The target is the PasA protein from Gammaproteobacteria.

Target sequence: MSKHRNPYPSRTNQKLYFARLQLDLISSALASPDDFDSEPRALGAREAAIWHLHAGLGALFQELSKFYKVQPAVRSAKALQEAMALRQQRSPEAEIILGLGEDPFSWVSRLKALIAACYEPVELPEMQFDDESPARIAIPLVMTEQDQPLSTIDLDGLQEIHRELTAIIRYFRAELVEF

Starting minibinder sequence: DLIAEFLATIRRLKRRGFNVRKIAKFMMRNFIKAAKKKGLPLTEEEIEELEEEVEEILNEKDDDLEEED

A model of the two together, with the target as the first chain:
Amino acid sequence: MSKHRNPYPSRTNQKLYFARLQLDLISSALASPDDFDSEPRALGAREAAIWHLHAGLGALFQELSKFYKVQPAVRSAKALQEAMALRQQRSPEAEIILGLGEDPFSWVSRLKALIAACYEPVELPEMQFDDESPARIAIPLVMTEQDQPLSTIDLDGLQEIHRELTAIIRYFRAELVEF
Amino acid sequence: DLIAEFLATIRRLKRRGFNVRKIAKFMMRNFIKAAKKKGLPLTEEEIEELEEEVEEILNEKDDDLEEED
């Protein structure tokens, strides 16, 4: 039988799970392109997935903060590197993530760009009222410069970031166990 | 082009004191995937050449900087 000491799932694992749920919502919306609201659902879930991937990386650095006894816990590779440098110590994990962030081809750089883009203005969807559906009032209007706005969502790219983040978390954890 | 840009990044990181030998495995994997996604997949020979060029950069002497500190 199990012992209940504090079986908290890691916040890191929870964020990866939340990101996967949002990726599934994107996939579902893309599979129903004729639905009235499929585009706003996909775009909203896309930004949520990006946020959870970003927060998952941040949670990893909180996890690493506890391992390296950095207080208060930090949420980025740069912050961990700076905190440990004050003790003349290095975090190999922070160095890897920071190095990848300098590589324009990496998933880290793509994630940084995706997060930054979430703060930029986008064209708001245009909306037409349809009085045949009294249960809801659609406010956003879909405005597209292209015939295929759903085709601009790079779901495969987000899934790759999720896989890479998952893999590097597992890699770092395996390295920590061998201490 | 893409390969030259990648190799310049490897050199820049090495110059800045990153542990590039540890990072290069991840960087090469990401680059190969990125090139494929852009419609420019590397052949096996190009990958082998890239690996050799990266190893040459990693083995370049840090004393090529030849400055104090």

All structures and binding changes described here are computed predictions, not laboratory measurements.

## Design 1: position 16

Arg16, in the binder's first helix, forms a salt bridge with target Glu102. Does binding survive the mutation of arginine 16 to alanine intact?

No, it is predicted to weaken sharply. The mutant cannot be placed reliably on the target, so its contacts are unknown, but losing the charge pair is a likely cause. The starting sequence remains the parent, the best design so far and the basis for the next mutation.

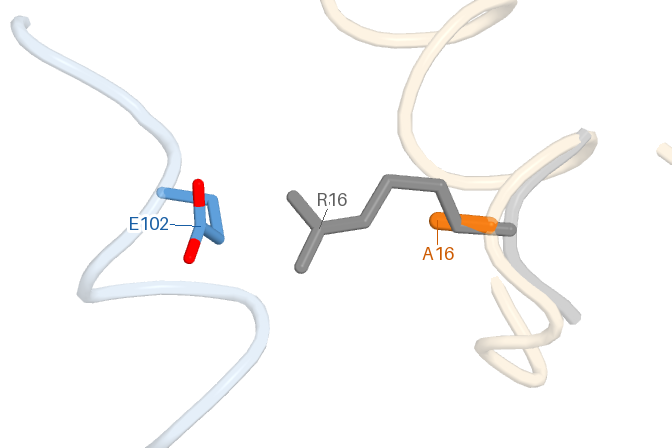
Arginine 16 (gray) to alanine (orange), overlaid on the parent's pose, with target Glu102 in blue. Each close-up shows one of several predicted models, with close polar atoms joined by dashes; only those that persist from model to model count as bonds in the text.

## Design 2: position 27

Met27, in the binder's second helix, rests against target Asp103. What is the impact of methionine 27 to asparagine on binding strength?

Predicted binding strength falls steeply, and the parent stays. No dependable bound arrangement emerges. The shorter, polar asparagine may be unable to fill the space that methionine occupies.

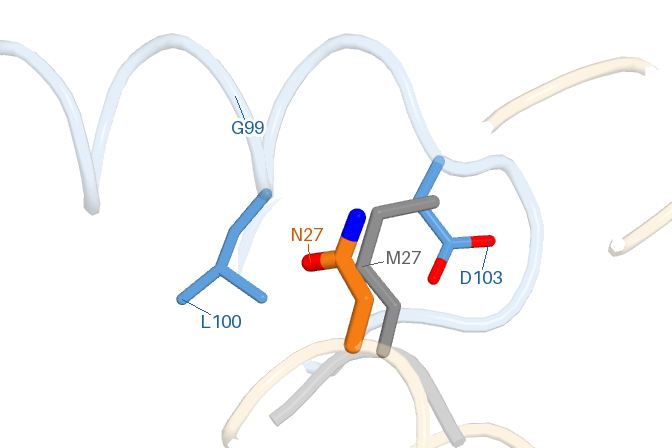
Methionine 27 to asparagine, with target Gly99, Leu100 and Asp103.

## Design 3: position 37

Lys37, in the binder's second helix, makes a salt bridge with target Asp154. Is the lysine 37 to arginine version a better binder than the parent?

Yes, it is predicted to be far better, and it becomes the parent. Arg37 pairs with target Glu160 instead and lies against target Arg110 despite their like charges. Binder Ile23 also gains contact with target Leu100. Arginine's broad, flat guanidinium group can stack against another arginine while engaging a carboxylate, which may explain the gain.

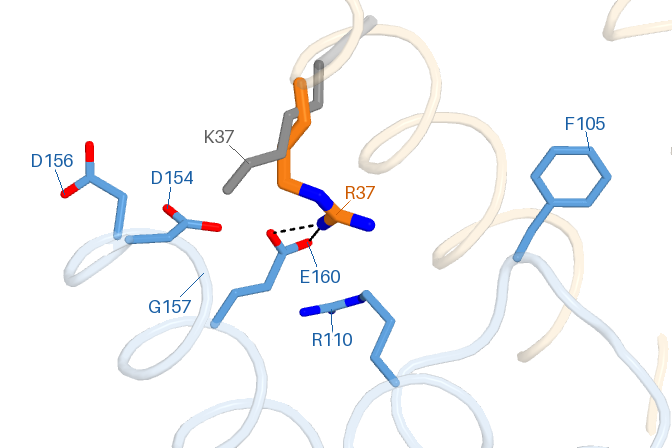
Lysine 37 to arginine, with target residues including Arg110, Asp154 and Glu160.

## Design 4: position 33

Lys33, in the binder's second helix, touches target Glu160 and forms a salt bridge with target Glu164. Would lysine 33 to aspartate hurt how the binder sticks?

Yes, it is predicted to hurt badly, so it is dropped. Asp33 puts a negative charge near target Glu164, and binder Ile23 loses contact with target Leu100. Turning attraction into repulsion at this acidic patch probably accounts for the loss.

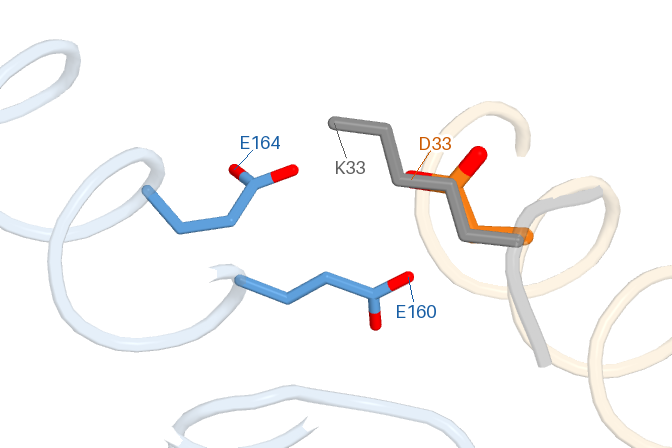
Lysine 33 to aspartate, with target Glu160 and Glu164.

## Design 5: position 9

Thr9, in the binder's first helix, sits against target Asp103. Does threonine 9 to leucine tend to improve or spoil binding?

It is expected to spoil binding severely, and the parent is kept. The complex is too uncertain to show new contacts. A larger, wholly nonpolar side chain may be a poor neighbor for the charged aspartate in this target loop.

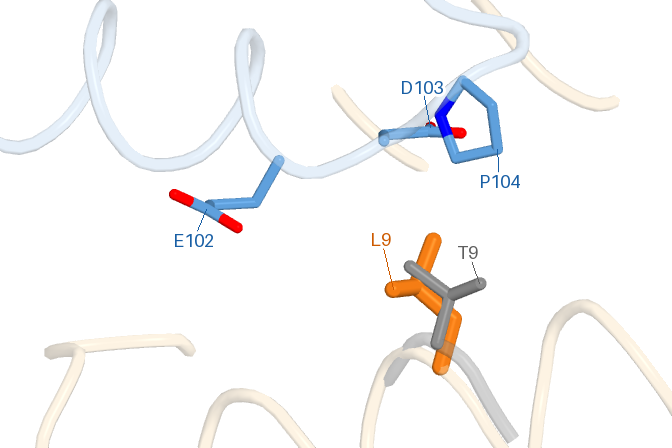
Threonine 9 to leucine, with target Glu102, Asp103 and Pro104.

## Design 6: position 16

In the current parent, binder Arg16 lies along target Glu102 as well as pairing with its charge. Is there reason to worry that arginine 16 to tyrosine might wreck binding?

Yes, binding is predicted to worsen greatly, so arginine stays. The mutant has no trustworthy placement on the target. Tyrosine offers bulk and a hydroxyl group, but these apparently cannot stand in for a positive charge.

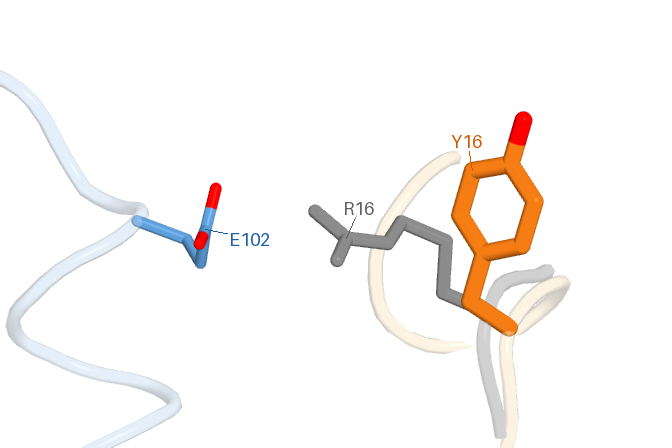
Arginine 16 to tyrosine, overlaid on the parent's pose, with target Glu102.

## Design 7: position 37

Binder Arg37 touches target Arg110 and forms a salt bridge with target Glu160. Does binding come through arginine 37 to methionine intact?

No, modelled binding weakens greatly, and the mutation is discarded. Met37 only grazes target Asp154 and Gly157. Binder Arg12 loses its hydrogen bond to the backbone of target Glu102, and binder Ile23 trades target Leu100 for Gly99. A long side chain without a charge seems insufficient among these acidic target residues.

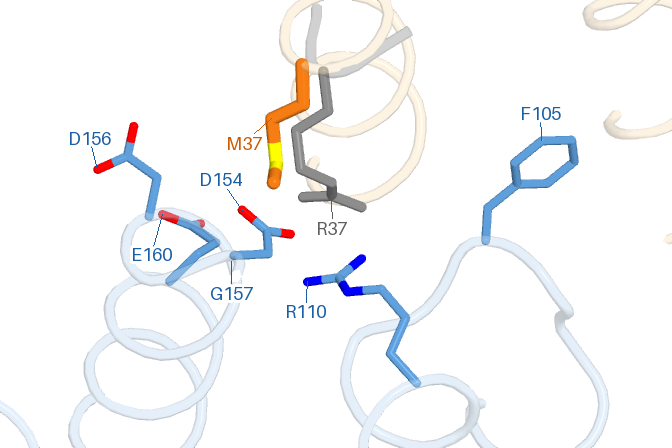
Arginine 37 to methionine, with target residues including Arg110, Asp154, Gly157 and Glu160.

## Design 8: position 13

Leu13, in the binder's first helix, nestles against target Gly99 and Glu102. How does leucine 13 to arginine affect binding strength?

Computed binding strength decreases sharply, leaving the parent in place. Although arginine might seem a natural partner for the target's glutamate, no reliable complex results. The close approach over target Gly99 probably suits leucine better than a long, charged side chain.

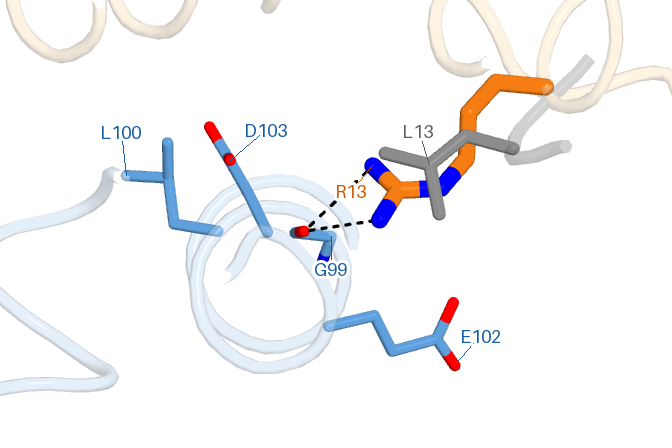
Leucine 13 to arginine, with target Gly99, Leu100, Glu102 and Asp103.

## Design 9: position 9

Binder Thr9, which contacts target Asp103, has nearly the same shape as valine. Does threonine 9 to valine make a better binder than the parent?

No, it is predicted to make a much poorer one, and threonine stays. Val9 meets target Glu102 instead, and binder Glu5 and Phe6 lose contact with target Phe105. Binder Phe18 trades target Gly99 for Glu95, binder Met27 reaches target Gly99, and the backbone of binder Gly17 hydrogen bonds to target Arg90. Since leucine also fares badly, threonine's hydroxyl may help seat the helix against the target's polar loop.

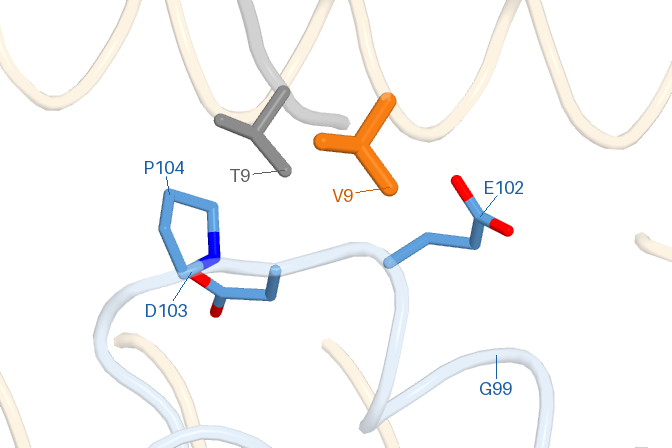
Threonine 9 to valine, with target Gly99, Glu102, Asp103 and Pro104.

## Design 10: position 16

Binder Arg16 offers target Glu102 both close contact and an opposite charge. Would arginine 16 to isoleucine hurt the binder's hold?

Yes, the predicted damage is large, and the parent is unchanged. The mutant's position is too doubtful for contacts to be assigned. Isoleucine, like alanine and tyrosine, is uncharged, which points again to the missing salt bridge.

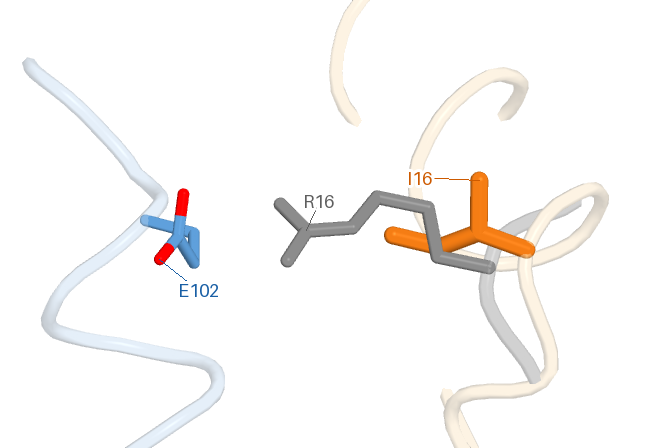
Arginine 16 to isoleucine, overlaid on the parent's pose, with target Glu102.

## Design 11: position 13

Binder Leu13 lies against Gly99 and Glu102 on a target helix. Is leucine 13 to valine likely to improve or spoil binding?

It is predicted to spoil it badly, so leucine is retained. Val13 only brushes target Gly99. Glycine has no side chain to meet the binder halfway, so valine, though hydrophobic, is probably too short to close the gap.

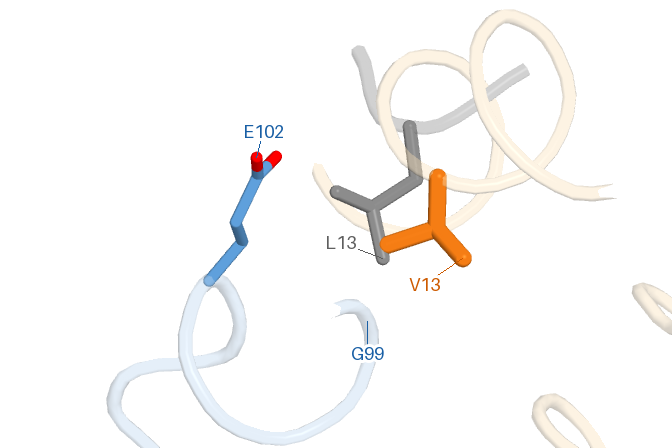
Leucine 13 to valine, with target Gly99 and Glu102.

## Design 12: position 22

Lys22, in the binder's second helix, has no consistent contact with the target. Should we fear that lysine 22 to leucine will wreck binding?

No, it is predicted to enhance binding, and this design becomes the parent. Leu22 settles against target Pro92 and Ile96, although binder Ile23 loses contact with target Leu100. Covering these nonpolar target residues probably extends the hydrophobic interface enough to outweigh that loss.

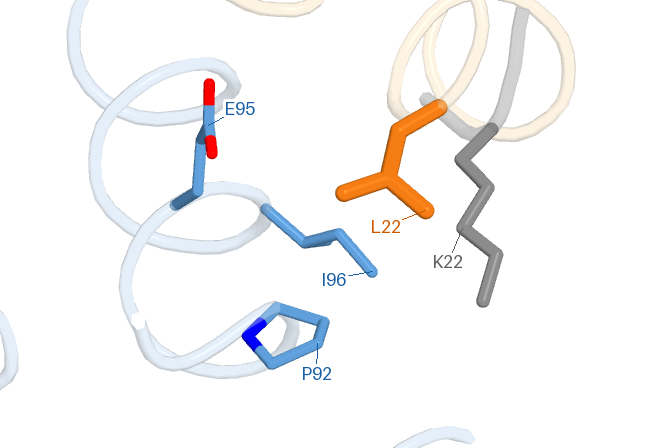
Lysine 22 to leucine, with target Pro92, Glu95 and Ile96.

## Design 13: position 5

Glu5, in the binder's first helix, leans on target Phe105. Does binding survive glutamate 5 to phenylalanine intact?

No, it is predicted to weaken, and glutamate stays. Phe5 touches both Pro104 and Phe105 on the target, but binder Thr9 loses contact with target Asp103. The bulky ring may gain its new contact at the cost of disturbing the fit one helical turn away.

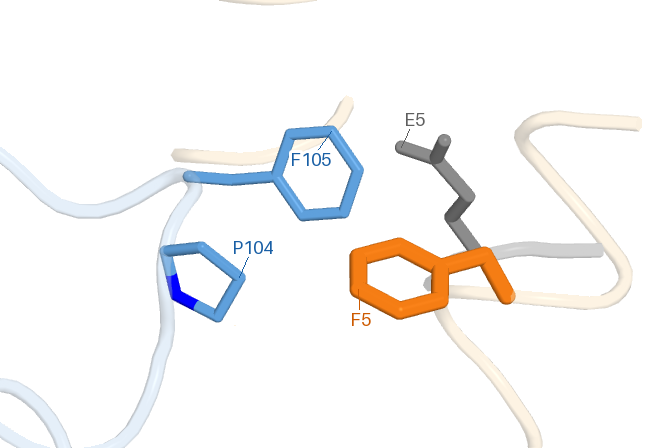
Glutamate 5 to phenylalanine, with target Pro104 and Phe105.

## Design 14: position 16

Binder Arg16 still rests against target Glu102 and forms a salt bridge with it. What does arginine 16 to lysine do to binding strength?

Predicted binding strength is essentially unaffected, so the parent keeps arginine. Lys16 preserves the salt bridge, and binder Arg12 also forms one with target Glu102. Set beside the uncharged replacements, this suggests that positive charge matters more here than arginine's particular shape.

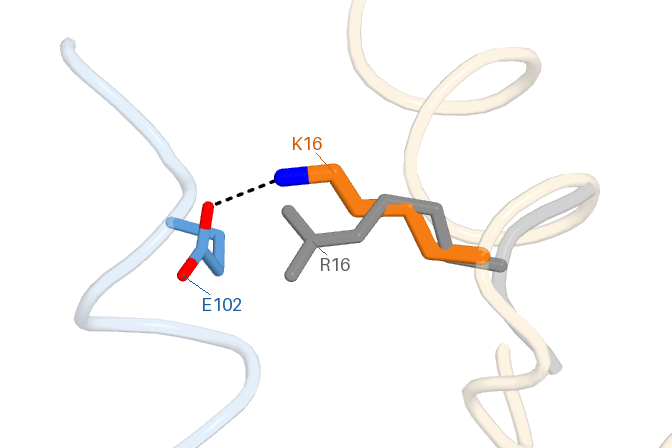
Arginine 16 to lysine, with target Glu102.

## Design 15: position 13

Binder Leu13 presents a nonpolar surface to target Gly99 and Glu102. Is the leucine 13 to asparagine version a better binder than the parent?

No, it is modelled as far poorer and is set aside. Asn13 hydrogen bonds to the backbone of target Gly99, and the backbone of binder Gly17 to target Arg90. These bonds apparently cannot replace leucine's snug fit, perhaps because polar groups must shed water to form them.

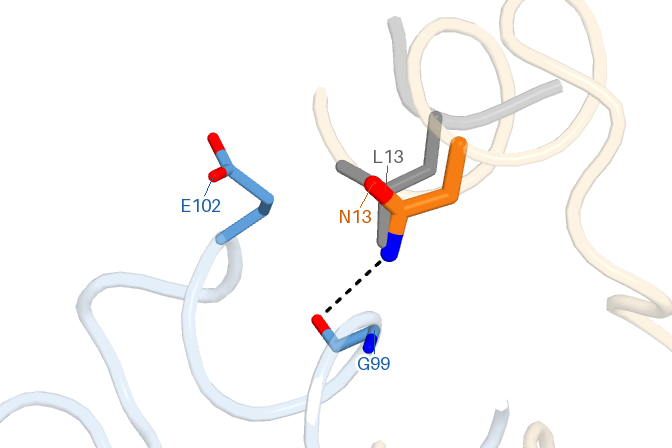
Leucine 13 to asparagine, with target Gly99 and Glu102.

## Design 16: position 40

Leu40 sits in a binder loop and makes no lasting contact with the target. Would leucine 40 to glutamine hurt how the binder sticks?

No, the prediction shows no real effect, and the parent is kept. Gln40 does not engage the target either, which probably explains why the mutation matters so little.

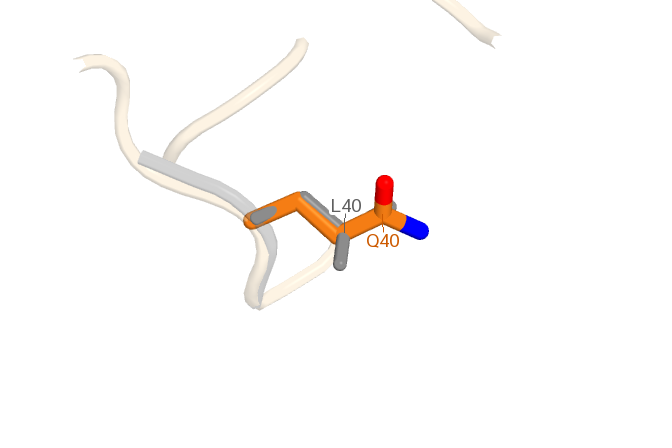
Leucine 40 to glutamine, with no target residue near enough to show.

## What the predictions favor

The best design overall is design 12, which carries lysine 37 to arginine and lysine 22 to leucine. It is predicted to bind far better than the starting minibinder, and its interface is modelled with confidence.

Final sequence: DLIAEFLATIRRLKRRGFNVRLIAKFMMRNFIKAAKRKGLPLTEEEIEELEEEVEEILNEKDDDLEEED

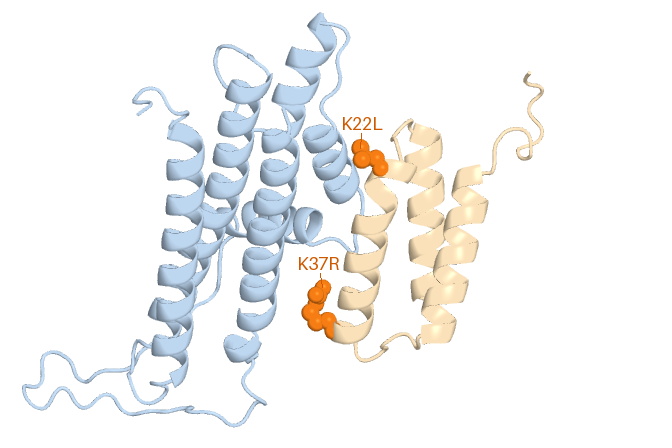
The final complex, with the target in pale blue, the binder in pale orange, and the mutated binder side chains Leu22 and Arg37 as orange spheres.

The predictions favor a hydrophobic center flanked by positive charges. Binder Leu22, Ile23 and Phe26 gather around target Ile96, while binder Leu2, Phe6, Phe31 and Ala34 surround target Phe105. Of these, only position 22 is tested by mutation. Along the target stretch from Gly99 to Asp103, the fit appears exacting, with the binder's Thr9, Leu13 and Met27 preferred over every replacement tried.

On one flank, target Glu102 calls for arginine or lysine at binder position 16. On the other, target Glu160 is best served by arginine at binder position 37, and target Glu164 by keeping lysine at binder position 33.

The predictions argue against removing or reversing those binder charges, putting nonpolar residues at position 9, or using a shorter, polar or charged residue at position 13. They also disfavor asparagine at position 27 and phenylalanine at position 5. Added hydrophobic contact looks most promising where an unengaged binder residue faces nonpolar target surface, as at position 22.